The target is an iron-sulfur cluster biosynthesis family protein from an unclassified Ligilactobacillus.

Target sequence: MKLTVTAAAEEKLAKYNTPGTLFVLDFEDGVGLSKQGSGTCSFDKEFTLVIADHQTDLSDYQKQLDATYGTWYYKGYSAAFMDSDMTLTVNPRYSNLELKGNRSGLLSADLRIKDVRGKQLTPAHIEE

Starting sequence of the 64-residue minibinder: MSAKEQIREYLKNMSDEEKAENAKIIILALFELLKGASGANRKEYKSAIKLSLKIFREAALAAQ

Every structure here, and every verdict on whether a substitution strengthens, weakens or preserves binding, is computed rather than measured.

## Step 1: F56Q

Carrying F56Q in the binder, the modelled complex appears far less stable than the starting design, our first baseline. F56 sits on helix 3 and rests against the target's Y77, A80 and F81, a largely hydrophobic helical patch. With glutamine there, the binder cannot be placed reliably. A polar amide is probably a poor replacement for a ring on that surface, and F56 stays.

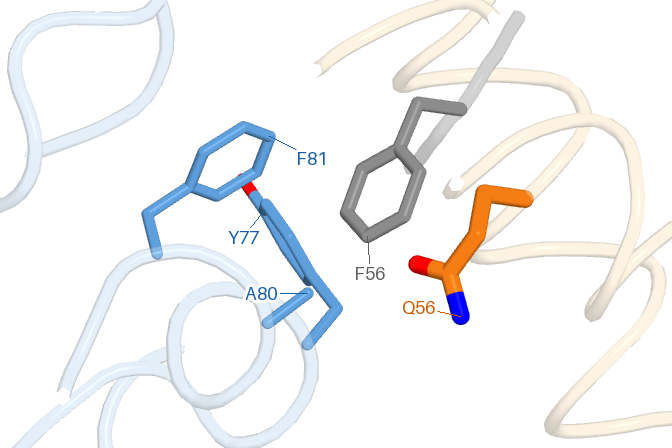
Binder substitution F56Q beside target Y77, A80 and F81, with the old side chain in gray, the new one in orange and target residues in blue. Dashes in these pictures mark polar contacts in a single prediction; a bond that most other predictions lack is treated as absent in the text.

## Step 2: F31Y

With F31Y, predicted affinity improves over the baseline. On helix 2, the phenylalanine lies against target F43, whereas the tyrosine meets target D44 and E46. Binder L34 also picks up D44, while binder K46 and K50 let go of target F43 and C41, respectively. The hydroxyl plausibly makes the ring a better match for this polar stretch of the target. F31Y joins the baseline.

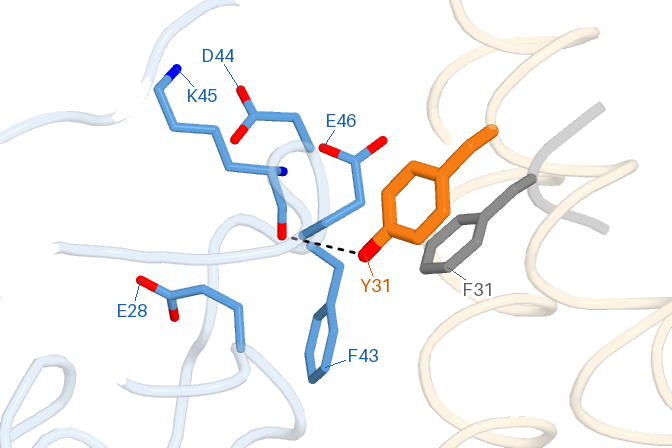
Binder substitution F31Y with target E28 and F43 through E46.

## Step 3: K46F and Q64W

Together, K46F and Q64W are a predicted loss for binding. On helix 3, position 46 trades the lysine's contact with target D44 for a phenylalanine contact with target F43, and binder L34 loses D44 as well. At the binder's C-terminus, Q64 only grazes target Y77, and the tryptophan only grazes A80. Removing a positive charge beside an aspartate may be the cost, but the two effects cannot be separated. Neither substitution is kept.

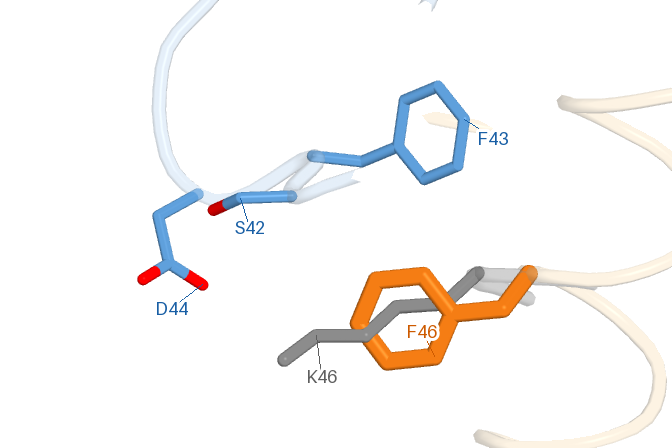
Binder substitution K46F near target S42, F43 and D44.

## Step 4: R57G

For the binder carrying R57G, computed association is strongly disfavored relative to the baseline. R57, on helix 3, lies across target V31 and Y77, and the variant has no dependable docking arrangement. Glycine removes the whole side chain and tends to loosen a helix, so either effect could be responsible. The baseline keeps R57.

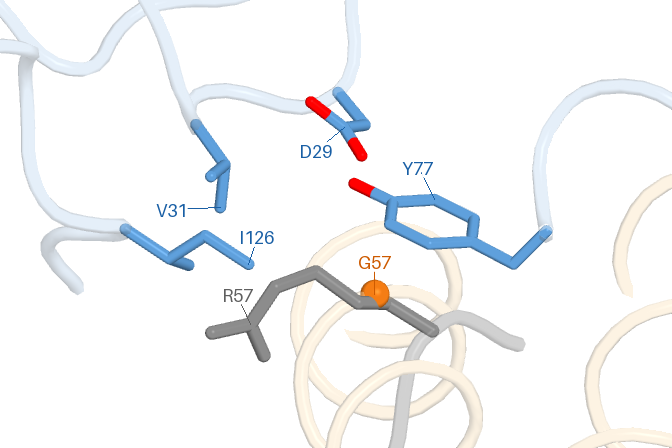
Binder substitution R57G with target D29, V31, Y77 and I126.

## Step 5: R57F

Per the model, binding after R57F drops far below the baseline. Phenylalanine could in principle cover target V31 and Y77 as arginine does, yet no convincing complex emerges. Hydrophobic bulk seems insufficient. Charge may matter, since R57 forms a salt bridge with target D29 in the starting design, though not in this baseline. R57F is dropped.

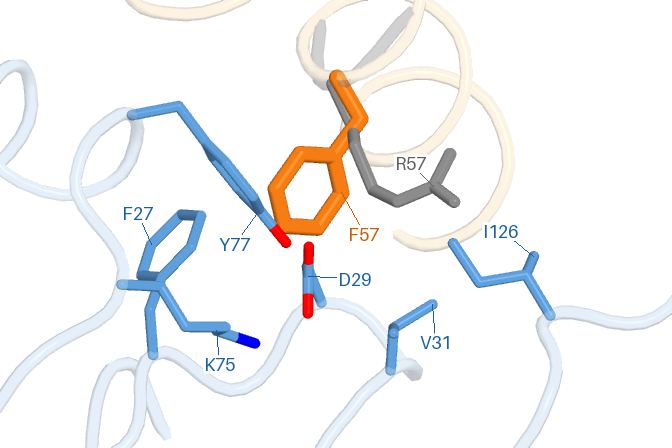
Binder substitution R57F, laid onto the earlier design's pose, near target D29, V31 and Y77.

## Step 6: R57H

With R57H, the predicted complex looks much less stable than the baseline. Again the binder's position becomes uncertain. Histidine is polar, but it is shorter than arginine and mostly neutral, so it probably cannot both span target V31 and Y77 and offer a charge to nearby acidic groups. Arginine remains.

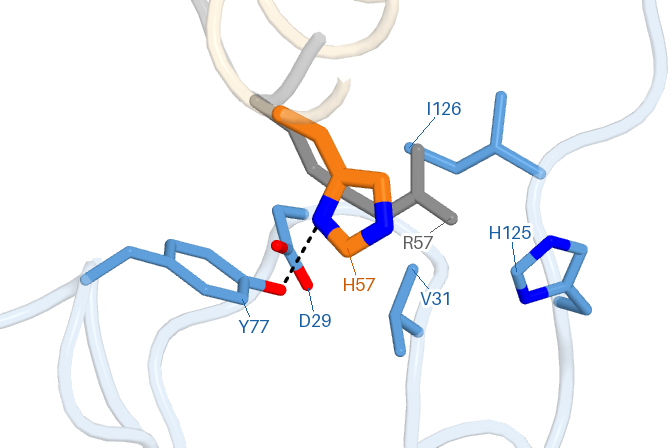
Binder substitution R57H among target D29, V31, Y77, H125 and I126.

## Step 7: K24E

Predicted affinity declines from the baseline with K24E. K24, on helix 2, donates a hydrogen bond to the backbone of target A80 and leans on F81, although it also sits near the target's positively charged R103. Glutamate removes that like-charge pairing but simply touches A80, and binder Y31 and L34 lose target E46 and D44, respectively. A carboxylate cannot donate to a backbone carbonyl, which may outweigh any electrostatic relief. K24 is retained.

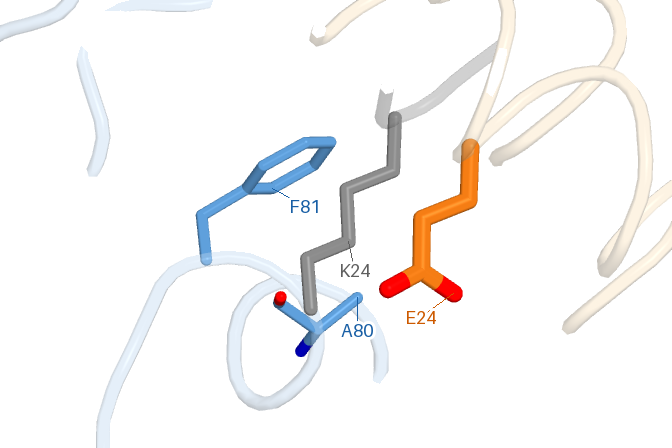
Binder substitution K24E next to target A80 and F81.

## Step 8: L34I and F56I

The pair L34I and F56I is a large loss for modelled binding. In the baseline, L34 on helix 2 touches target D44, and F56 covers target A80 and F81. The variant finds no well-defined placement. Both new side chains are beta-branched, which helices tolerate less well, and the ring at 56 is gone. Blaming the missing ring would agree with F56Q, but L34I may contribute too. Both are discarded.

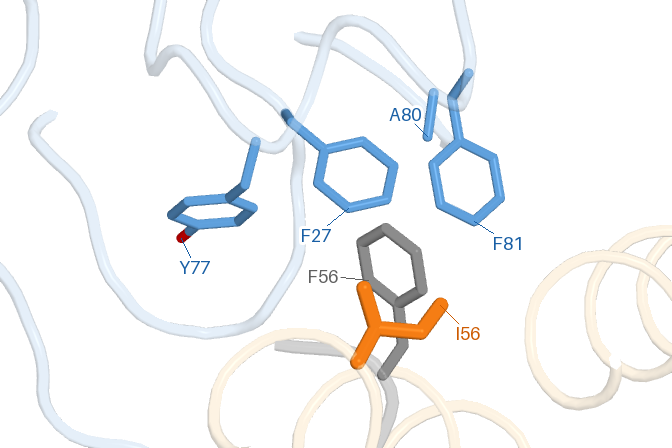
Binder substitution F56I, superposed on the earlier design's pose, with target F27, Y77, A80 and F81.

## Step 9: L53K and E58D

With L53K and E58D, both on helix 3, predicted association is favored over the baseline. Lysine preserves the leucine's contacts with target F27, D29 and F43, and also reaches target E28 and hydrogen-bonds to its backbone. Binder Y31 gains a hydrogen bond to the backbone of target F43, while binder L34 leaves target D44.

A hydrocarbon stem with a charged tip seems well suited to this mixed aromatic and acidic site. Position 58 has no persistent target contact before or after, so L53K is the likelier cause, though it is not tested alone. Both enter the baseline.

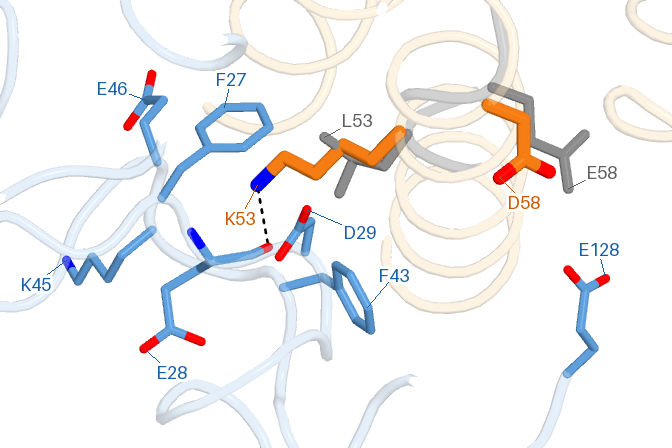
Binder substitutions L53K and E58D, with target residues including F27, E28, D29 and F43.

## Step 10: L28M and K54R

After L28M and K54R, computed binding moves downward from the baseline. L28 on helix 2 sits against target F81, a contact that methionine fails to hold. On helix 3, K54 has no steady partner in this baseline, while arginine reaches target E128. The lost hydrophobic contact may count for more than the new one, but the paired change leaves that open. Neither is carried forward.

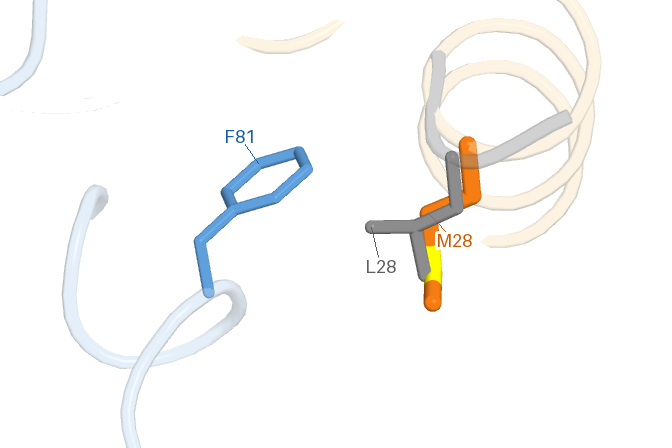
Binder substitution L28M beside target F81.

## Step 11: R57E

Carrying R57E, the complex is predicted to be far less stable than the baseline. Here R57 forms a salt bridge with target D29 and a hydrogen bond to its backbone, besides lying over target V31 and Y77. With glutamate, no trustworthy binding mode remains. Repulsion from D29 is plausible, but the uncharged replacements also fare badly, so losing arginine may be enough. The baseline stands.

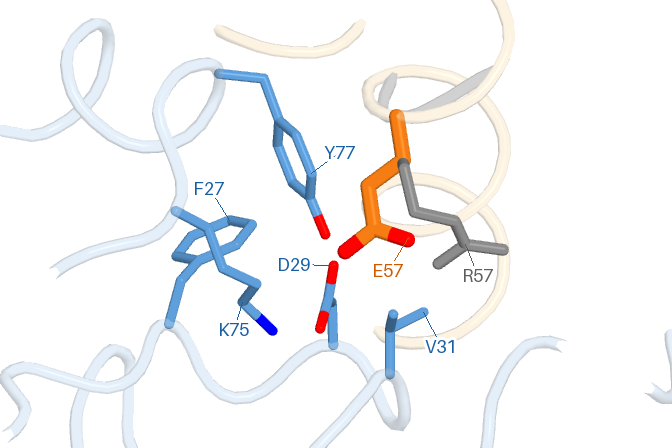
Binder substitution R57E, overlaid on the earlier design's pose, near target D29, V31 and Y77.

## Step 12: K53N

K53N brings a steep decline from the baseline in predicted affinity. Asparagine retains target D29 but gives up F27, E28 and F43, along with the backbone hydrogen bond. Binder Y31 also loses its hydrogen bonds to the backbones of target F43 and K45, and its packing against K45. The side chain is probably too small to fill the site, so polarity alone does not serve. K53N is not kept.

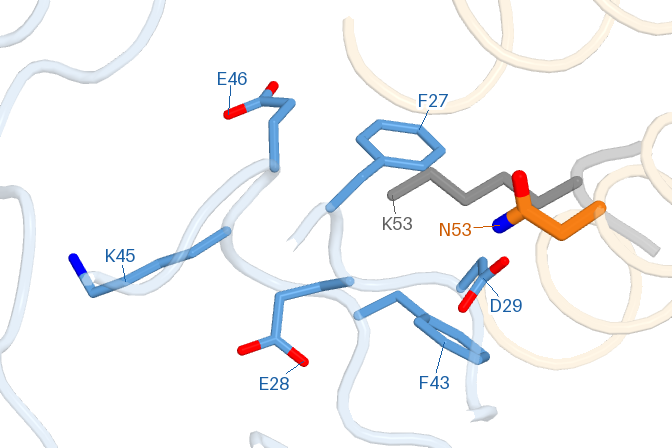
Binder substitution K53N with target F27, E28, D29, F43, K45 and E46.

## Step 13: K53H

K53H is a predicted gain for binding. Histidine holds on to target F27 and D29, releases E28 and F43, and adds C41 as the binder shifts on the target. Binder L34 and K46 now meet target F43, and binder K50 regains target C41. Meanwhile, binder Y31 loses target E46 and its hydrogen bonds to the F43 and K45 backbones.

A compact polar ring may suit the target's F27 and D29 while letting the binder settle around the C41 to F43 loop, with packing making up for the lost hydrogen bonds. This variant becomes the baseline.

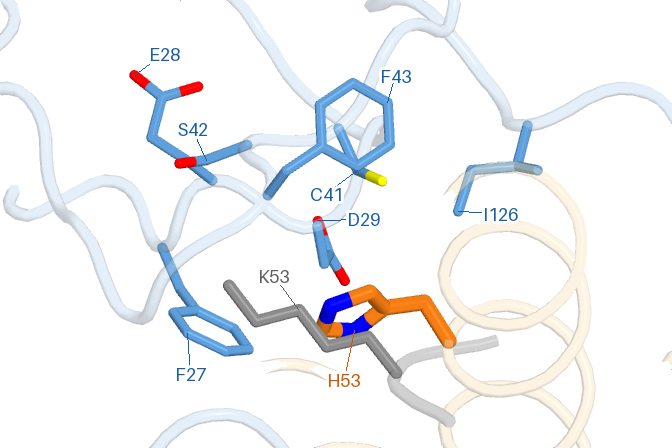
Binder substitution K53H amid target residues including F27, D29, C41 and F43.

## Step 14: N22Q

For the binder carrying N22Q, modelled association is on par with the baseline. Neither amide at this helix 2 position makes lasting contact with the target. A baseline salt bridge between binder R57 and target D60 disappears without evident cost, suggesting that this particular pairing is dispensable. The baseline keeps N22.

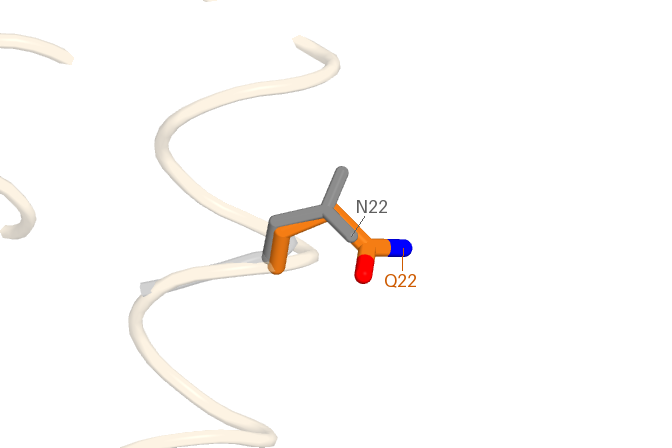
Binder substitution N22Q, with no target residue close enough to be drawn.

## Step 15: Y31F

In the model, the reversion Y31F lowers binding relative to the baseline. Tyrosine now spans target F43, D44 and K45, whereas phenylalanine touches only F43. The bridge from binder R57 to target D60 goes too, but its loss appears harmless in step 14. The hydroxyl therefore seems useful in the shifted pose as well, probably by extending contact along the loop. Y31 stays.

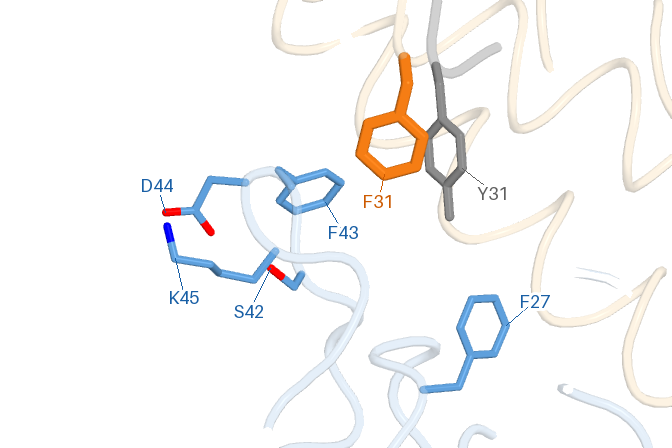
Binder substitution Y31F beside target F27 and S42 through K45.

## Step 16: K54R

With K54R alone, the computed complex appears about as stable as the baseline. In this pose, K54 already lies against target E128 and forms a salt bridge with it. Arginine does the same and adds target I126, to no clear benefit, so lysine is retained. This points toward L28M as the liability in step 10, although the baseline has changed since then.

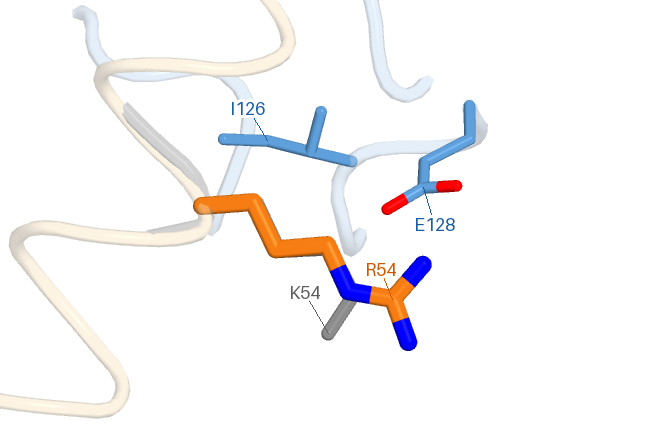
Binder substitution K54R with target I126 and E128.

## Step 17: L28P

With L28P, expected affinity falls far below the baseline. The leucine's contact with target F81 vanishes, and binder Y31, a turn along helix 2, loses target D44. Methionine also gives up F81, in a variant that suffers less, so the extra damage plausibly comes from proline distorting the helix. L28 remains.

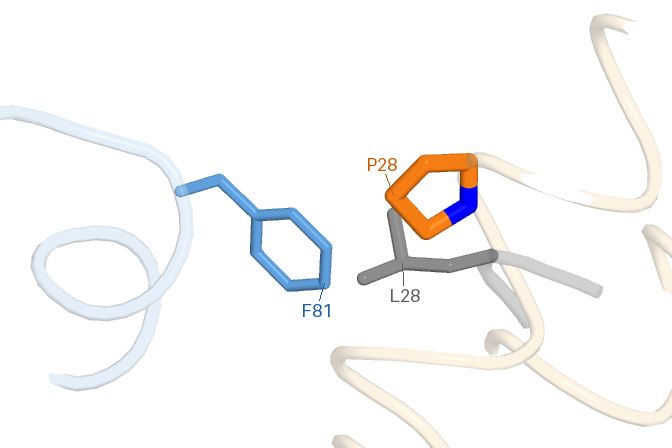
Binder substitution L28P next to target F81.

## Step 18: K24F

For the K24F binder, predicted association is disfavored relative to the baseline. Phenylalanine rests on target A80 and F81 just as lysine does, but cannot make the hydrogen bond to the A80 backbone. Glutamate loses that bond too, which suggests that a donor matters here beyond the packing. K24 is kept.

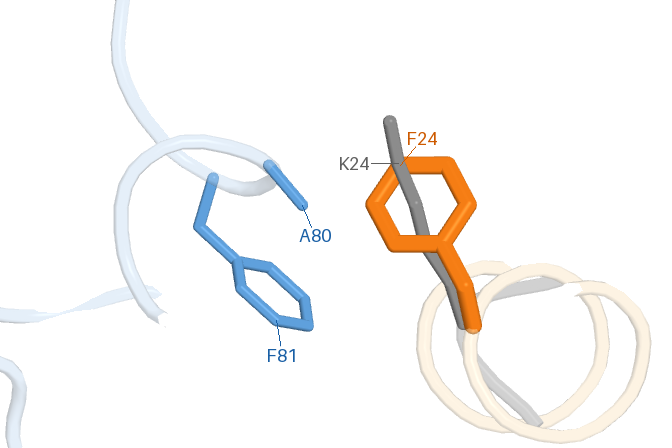
Binder substitution K24F against target A80 and F81.

## The final design and what the target wants

The best design is the baseline from step 13, carrying F31Y, L53H (by way of lysine) and E58D. It is predicted to bind far better than the starting design, and its interface is modelled with confidence.

Final sequence: MSAKEQIREYLKNMSDEEKAENAKIIILALYELLKGASGANRKEYKSAIKLSHKIFRDAALAAQ

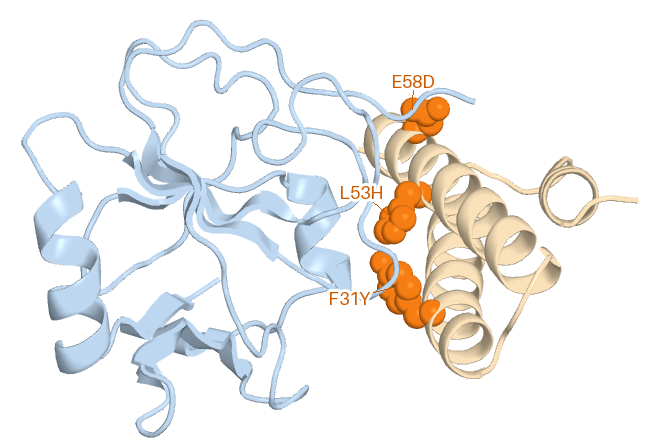
The whole final complex, with the target in pale blue, the binder in pale orange and the side chains that differ from the start as orange spheres.

The predictions favor a binder whose helices 2 and 3 cover both the target's Y77, A80 and F81 patch and its loop around F43. On the patch, they favor aromatic F56, leucine at 28 and a long hydrogen-bond donor, lysine, at 24. Beside these, binder R57 lies over target V31 and Y77 within reach of acidic residues, and no replacement tried comes close.

On the loop side, they favor rings with some polarity: tyrosine at binder position 31, and histidine at 53 against target F27, D29 and C41. Either lysine or arginine serves at binder position 54, opposite target E128. The binder's R8, I27, L34, K46, I49, K50 and L61 also make contacts but are not tested individually, and its D58 has no demonstrated role.

The predictions argue against replacing the binder's R57, removing the ring at 56, putting a short amide at 53, giving up the donor at 24, or placing proline at 28 in the middle of helix 2.